# An antibody Fv against a bacterial XRE family transcriptional regulator

A lysine projects from a helix of the target, a bacterial transcriptional regulator of the XRE family, into the acidic and aromatic side chains of the starting antibody's CDR-H2 loop.

Target sequence: MSTKNQALIQFGGRVKLARKNKGLSQEELASKASLHRTYIGMIERAEKNITLINMMKIAKALDVKLIELLEFVDNGK

Starting Fv: VH: QVQLVQSGAEVKKPGASVKVSCKASGYISTTDDMNWVRQAPGQGLEWMGEIDFDDDYAYYDEKFQGRVTMTRDTSISTAYMELSRLRSDDTAVYYCAREIYTKDIITLYWGQGTTVTVSS VL: DIQMTQSPSFLSASVGDRVTITCRASQSIRNYLAWYQQKPEKAPKRLIYKASKLASGVPSRFSGSGSGTEFTLTISSLQPEDFATYYCQQVYFVLKTFGQGTKLEIK

That lysine is K16, and with target R19, K20 and R45 it forms a basic patch facing the heavy chain. The light chain meets target R14, L17 and E71. Numbering is sequential along each chain, with no antibody scheme applied. All structures and outcomes here are computed predictions, not laboratory measurements.

## The aromatic contacts of both chains

Round 1 combines heavy-chain T102N with light-chain Y32L + Y92H, and the variant is predicted to bind worse than the starting design. Both light-chain tyrosines rest against target L17, and neither replacement does. H92 still hydrogen-bonds to target R14, and CDR-L3 gains contacts with target F72 and G13, while heavy-chain position 102 loses only a marginal contact. Uncovering the hydrophobic L17 is a plausible cause of the decline.

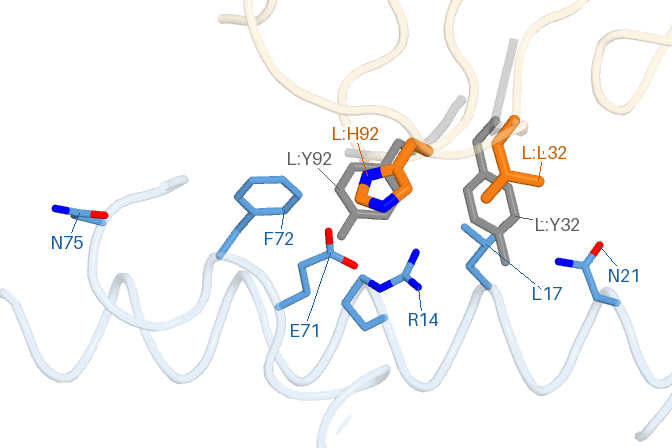
Light-chain Y92H + Y32L are shown near target R14, L17, N21 and F72, with old side chains gray, new ones orange and target residues blue. Each close-up shows one of several predicted models, with close polar atoms joined by dashes; the text counts only contacts that most of the models share.

In round 2, with heavy-chain Y59W + K103Q and light-chain K50Y in place, predicted binding is weaker than for the starting design. Heavy-chain Y59 lies against target K16, whereas the replaced lysines only graze target K22 and N21. The larger indole may fit poorly beside K16, but the variant has no reliable modeled position from which to judge.

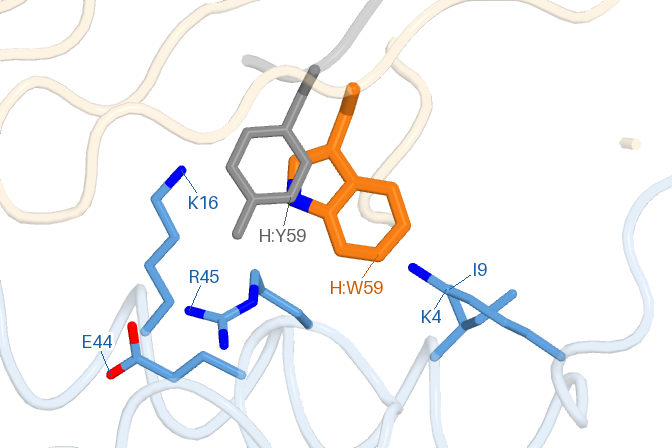
Heavy-chain Y59W is shown with target K4, I9, K16, E44 and R45.

For the round 3 variant, heavy-chain D33Y + Y57T + K103R with light-chain Y32R, computed affinity falls sharply below that of the start. The swaps remove the acid paired with target K20, the tyrosine that hydrogen-bonds to target K4 and lies against R45, and the ring covering target L17. They also shift the charge toward positive opposite a basic surface. Any of these could matter, and the new contacts are unresolved.

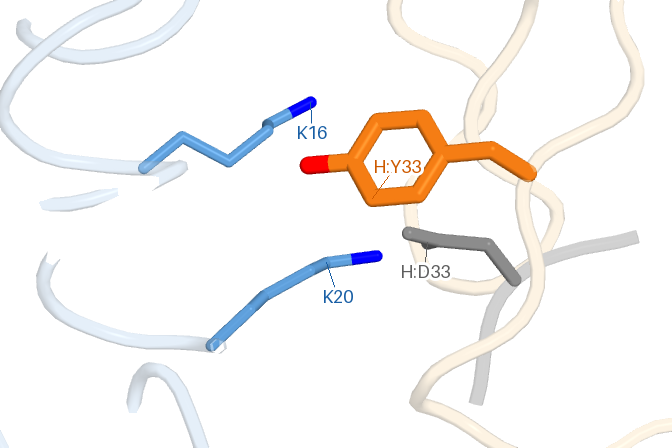
Heavy-chain D33Y is shown beside target K16 and K20.

When heavy-chain Y57F + Y59A and light-chain Y32F are modeled in round 4, the complex is greatly destabilized relative to the start. No dependable arrangement emerges, but chemistry suggests likely costs: heavy-chain F57 lacks the hydroxyl for bonding to target K4, and A59 has no ring to lay against target K16.

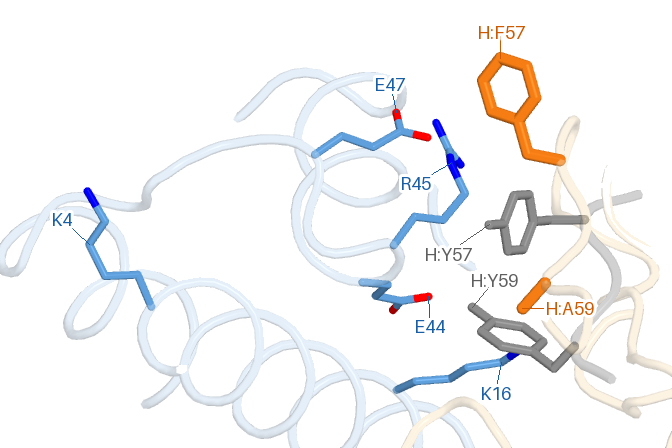
Heavy-chain Y57F + Y59A are shown with target K4, K16, E44 and R45.

Round 5 tries heavy-chain T30W + Y57Q + Y59W, which is expected to bind far worse than the starting design, still the best design so far. Heavy-chain T30 only brushes target K20 and S25, and a tryptophan there may be too bulky. The tyrosines facing target K4, R45 and K16 are also replaced again. With the variant's placement uncertain, these explanations cannot be separated.

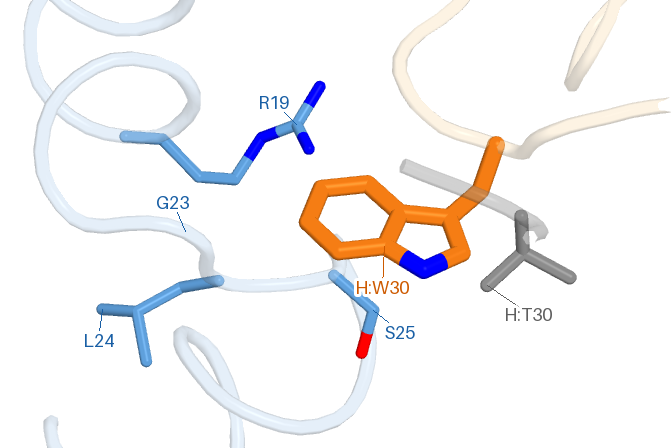
Heavy-chain T30W is shown near target R19, G23, L24 and S25.

## The CDR-H2 acids and the CDR-H3 tip

In round 6, with heavy-chain D52E + D54E + K103P + D104G in place, predicted binding is stronger than for the start. Glutamate keeps the charge of aspartate and reaches one methylene farther. Heavy-chain E54 gives up a salt bridge to target R19 but hydrogen-bonds to the backbone of target E27 as well as Q26. Heavy-chain E52 pairs with R19 alone, where the aspartate also reached K16 and K20.

In CDR-H3, P103 and G104 sit lightly near target N21 and may favor a better loop shape. Light-chain Y92 and F93 also gain packing against target F72. No single swap can take the credit, and all four are carried forward.

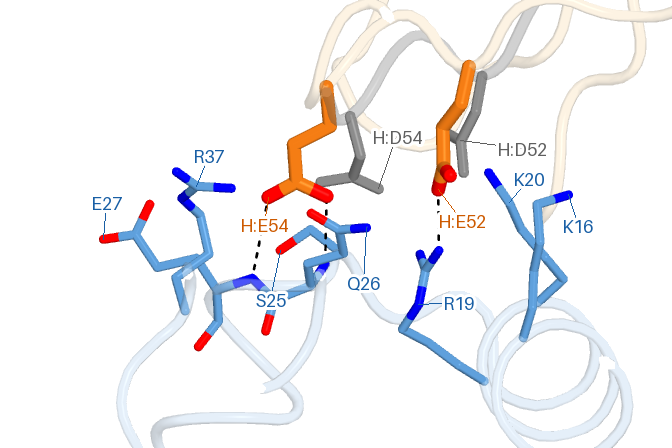
Heavy-chain D52E + D54E are shown with target K16, R19, K20, Q26 and E27.

For the round 7 variant, heavy-chain E52D + E54Y + Y101I + T102G, computed affinity drops far below that of the best design so far. The swaps remove the carboxylate that engages the target backbone at Q26 and E27, along with the ring lying against target K20. Both losses are plausible causes, although the altered complex is too uncertain to inspect.

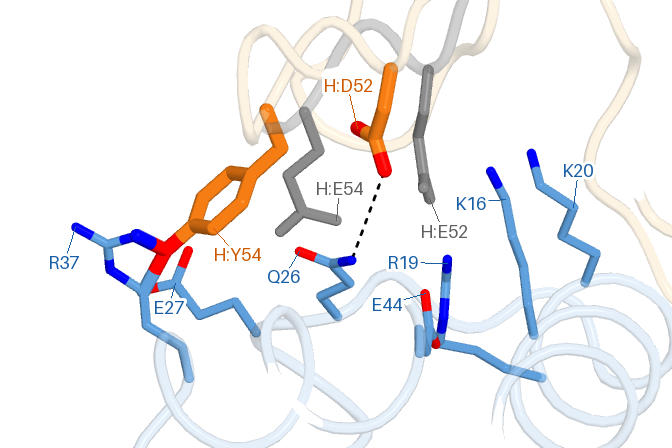
Heavy-chain E52D + E54Y are shown with target K16, R19, K20, Q26 and E27.

When heavy-chain E52D + P103K and light-chain R30N + V94I are modeled in round 8, the complex is strongly destabilized relative to the round 6 design. Heavy-chain D52 pairs with target K16 and K20 instead of R19, K103 makes no lasting contact, and E54 loses its bond to the target E27 backbone. In the light chain, N30 reduces a salt bridge with target E71 to a hydrogen bond, I94 only skims the surface, Y32 loses a bond to target N21, and Y92 leaves target L17. New contacts with target E44 and N75 apparently do not offset this loosening across both chains.

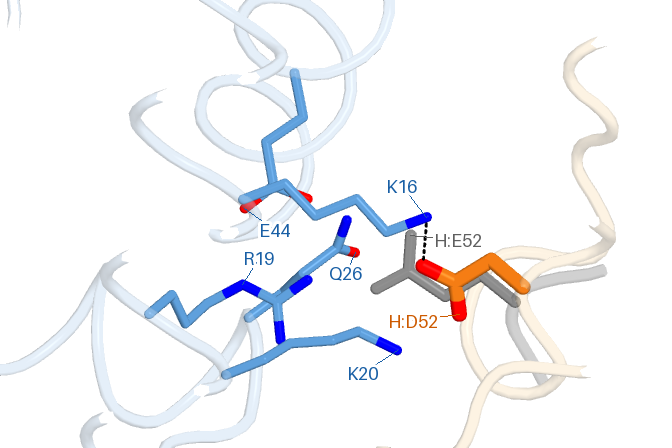
Heavy-chain E52D is shown among target K16, R19, K20 and E44.

Round 9 tries heavy-chain T31L + E52Y + E54T, which is predicted to bind far worse than the best design so far. Heavy-chain T31 bonds through its backbone to target K20 and rests on target S25, where leucine may crowd. Replacing both glutamates also strips negative charge from the loop facing the basic patch. These remain inferences, as the variant settles into no clear binding mode.

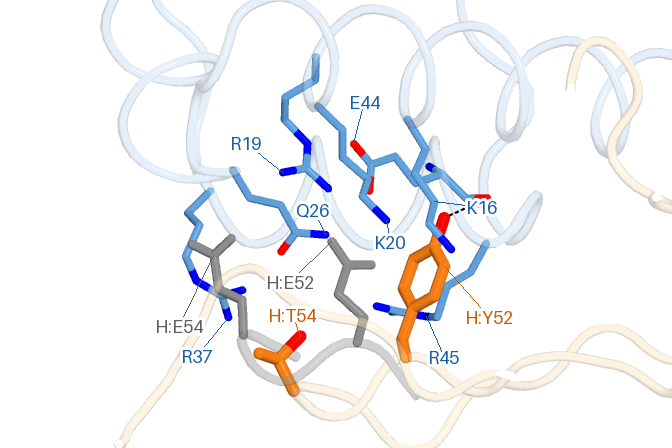
Heavy-chain E52Y + E54T are shown with target K16, R19, K20 and Q26.

In round 10, with heavy-chain E54T + Y59F and light-chain V91S in place, modeled binding is much weaker than for the best design so far, and the new geometry is unreliable. Threonine is probably too short to reproduce the glutamate's bonds to target Q26 and E27. However, the lost hydroxyl at heavy-chain position 59 and the more polar serine near target L17 could also contribute.

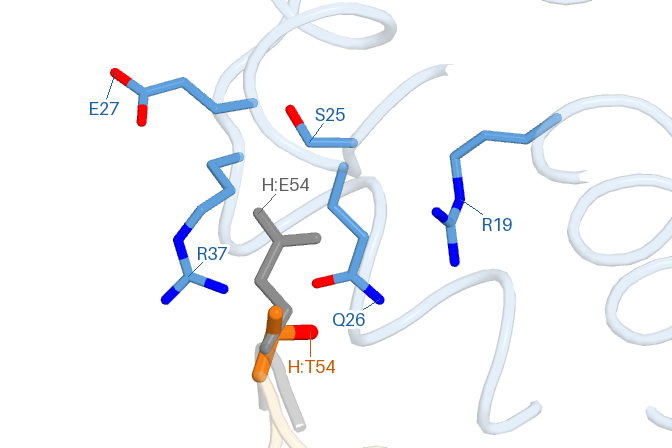
Heavy-chain E54T is shown beside target S25, Q26 and E27.

For the round 11 variant, heavy-chain E52K + P103K with light-chain R30K, predicted affinity falls steeply from that of the round 6 design. The acid paired with target R19 becomes a base, so repulsion is a likely cause, though no trustworthy structure confirms it. The variant also loses the CDR-H3 proline and alters the light-chain partner of target E71.

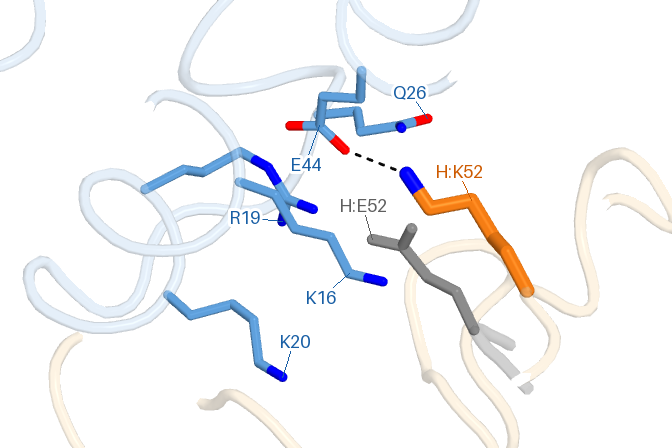
Heavy-chain E52K is shown among target K16, R19, K20 and E44.

## The basic patch and its rim

When heavy-chain D33A + I106S and light-chain K50R are modeled in round 12, the complex is stabilized relative to the best design so far. Heavy-chain A33 gives up salt bridges to target K16 and K20, but E52 shifts from target R19 to K16 and away from the like charge of target E44. Removing one acid may let its neighbor take a better position.

Heavy-chain G104 also gains a backbone-to-backbone hydrogen bond with target N21. Heavy-chain S106 has no persistent contact, and light-chain R50 grazes N21 as the lysine did. The three swaps are not tested separately, and they are carried forward together.

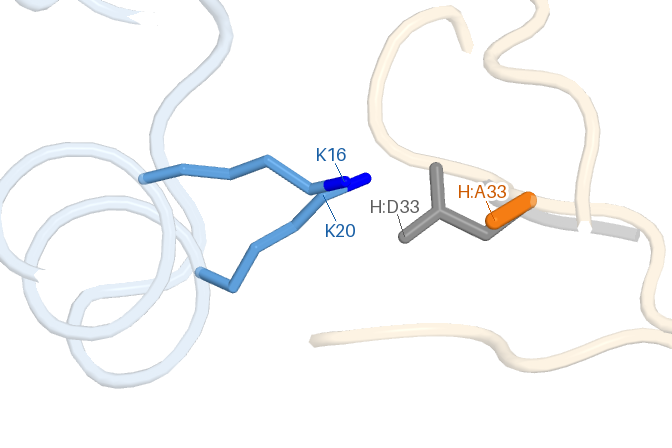
Heavy-chain D33A is shown beside target K16 and K20.

Round 13 tries heavy-chain A33I + Y57W + Y101E, which is expected to bind far worse than the round 12 design. Tryptophan lacks the hydroxyl suited to target K4, isoleucine adds bulk beside target K20, and glutamate replaces the ring against that lysine. The new contacts cannot be assigned, but an extra acid near K20 evidently does not rescue this combination.

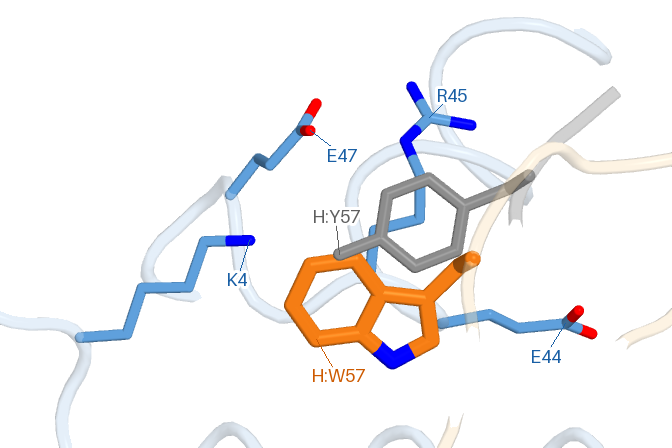
Heavy-chain Y57W is shown with target K4, E44, R45 and E47.

In round 14, with heavy-chain T30P + I105S and light-chain F93S in place, predicted binding is stronger than for the best design so far. Before and after, heavy-chain position 30 only brushes target S25, position 105 has no steady partner, and light-chain position 93 skims target R14. Light-chain Y92 regains its backbone hydrogen bond to R14, while some light-chain packing against target E71 and F72 is lost. The contacts do not clearly explain the gain. All three swaps are kept.

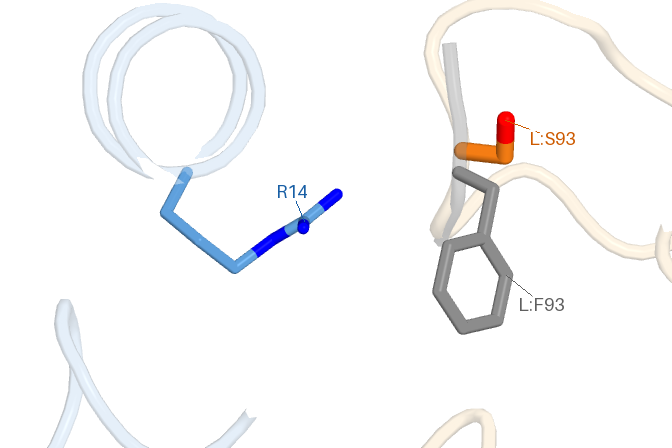
Light-chain F93S is shown next to target R14.

For the round 15 variant, heavy-chain E52R + Y57S + Y59F, computed affinity falls far below that of the round 14 design. Arginine puts a positive charge where glutamate bridges target K16 and K20, serine removes the ring against target R45, and phenylalanine drops a hydroxyl near K16. The variant cannot be placed with confidence, but repulsion would also fit round 11.

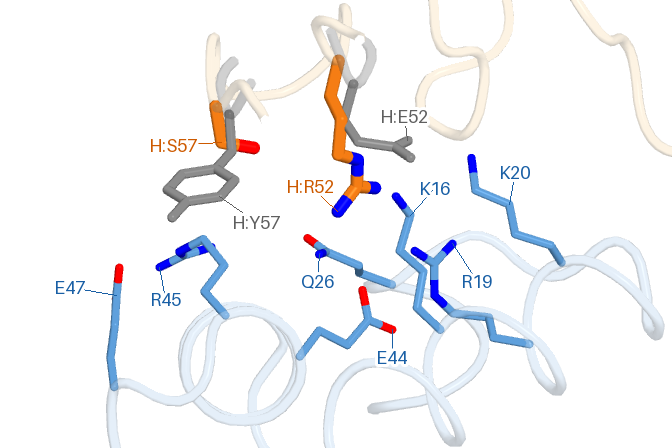
Heavy-chain E52R + Y57S are shown with the variant laid onto the earlier design's pose, near target K16, R19, K20 and R45.

## The whole interface

The best design overall comes from round 14 and is predicted to bind far better than the start, with a confidently modeled interface. It carries heavy-chain T30P + D33A + D52E + D54E + K103P + D104G + I105S + I106S and light-chain K50R + F93S.

Final Fv: VH: QVQLVQSGAEVKKPGASVKVSCKASGYISPTDAMNWVRQAPGQGLEWMGEIEFEDDYAYYDEKFQGRVTMTRDTSISTAYMELSRLRSDDTAVYYCAREIYTPGSSTLYWGQGTTVTVSS VL: DIQMTQSPSFLSASVGDRVTITCRASQSIRNYLAWYQQKPEKAPKRLIYRASKLASGVPSRFSGSGSGTEFTLTISSLQPEDFATYYCQQVYSVLKTFGQGTKLEIK

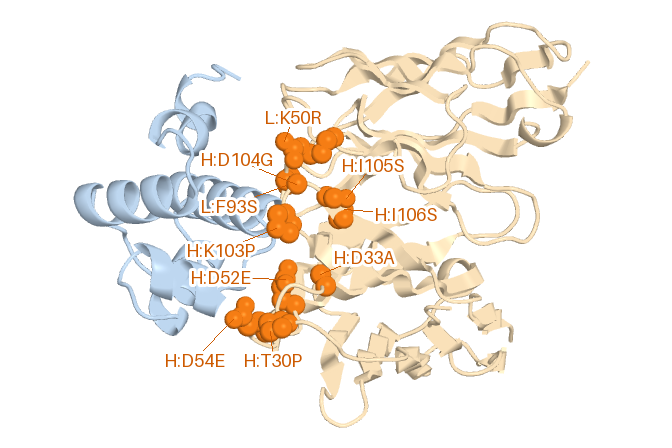
The final complex is shown with the target pale blue, the binder pale orange and the side chains that differ from the start as orange spheres.

The predictions favor an acidic CDR-H2 against this target. Heavy-chain E50 and E52 pair with target K16, E52 also reaches K20, and D55 meets target R45 and Q26. Heavy-chain E54 holds the target backbone at Q26 and E27. Placement seems to count for more than total charge, since the acid at heavy-chain position 33 is dispensable in the best design.

Around these acids, the predictions favor tyrosines: heavy-chain Y57 against target K4 and R45, Y59 against K16 and Y101 against K20, with light-chain Y32 and Y92 over target L17. Backbone hydrogen bonds from heavy-chain T31 and G104 and light-chain Y92 reach target K20, N21 and R14, respectively. Proline, glycine and serine are accommodated at several peripheral positions.

The changes to avoid are a positive charge at heavy-chain position 52, loss of the acid at position 54, and replacement of the contacting tyrosines, even with other aromatic residues. Because every round combines several swaps, these preferences rest on recurring patterns in the predictions, and the contribution of any one swap remains uncertain.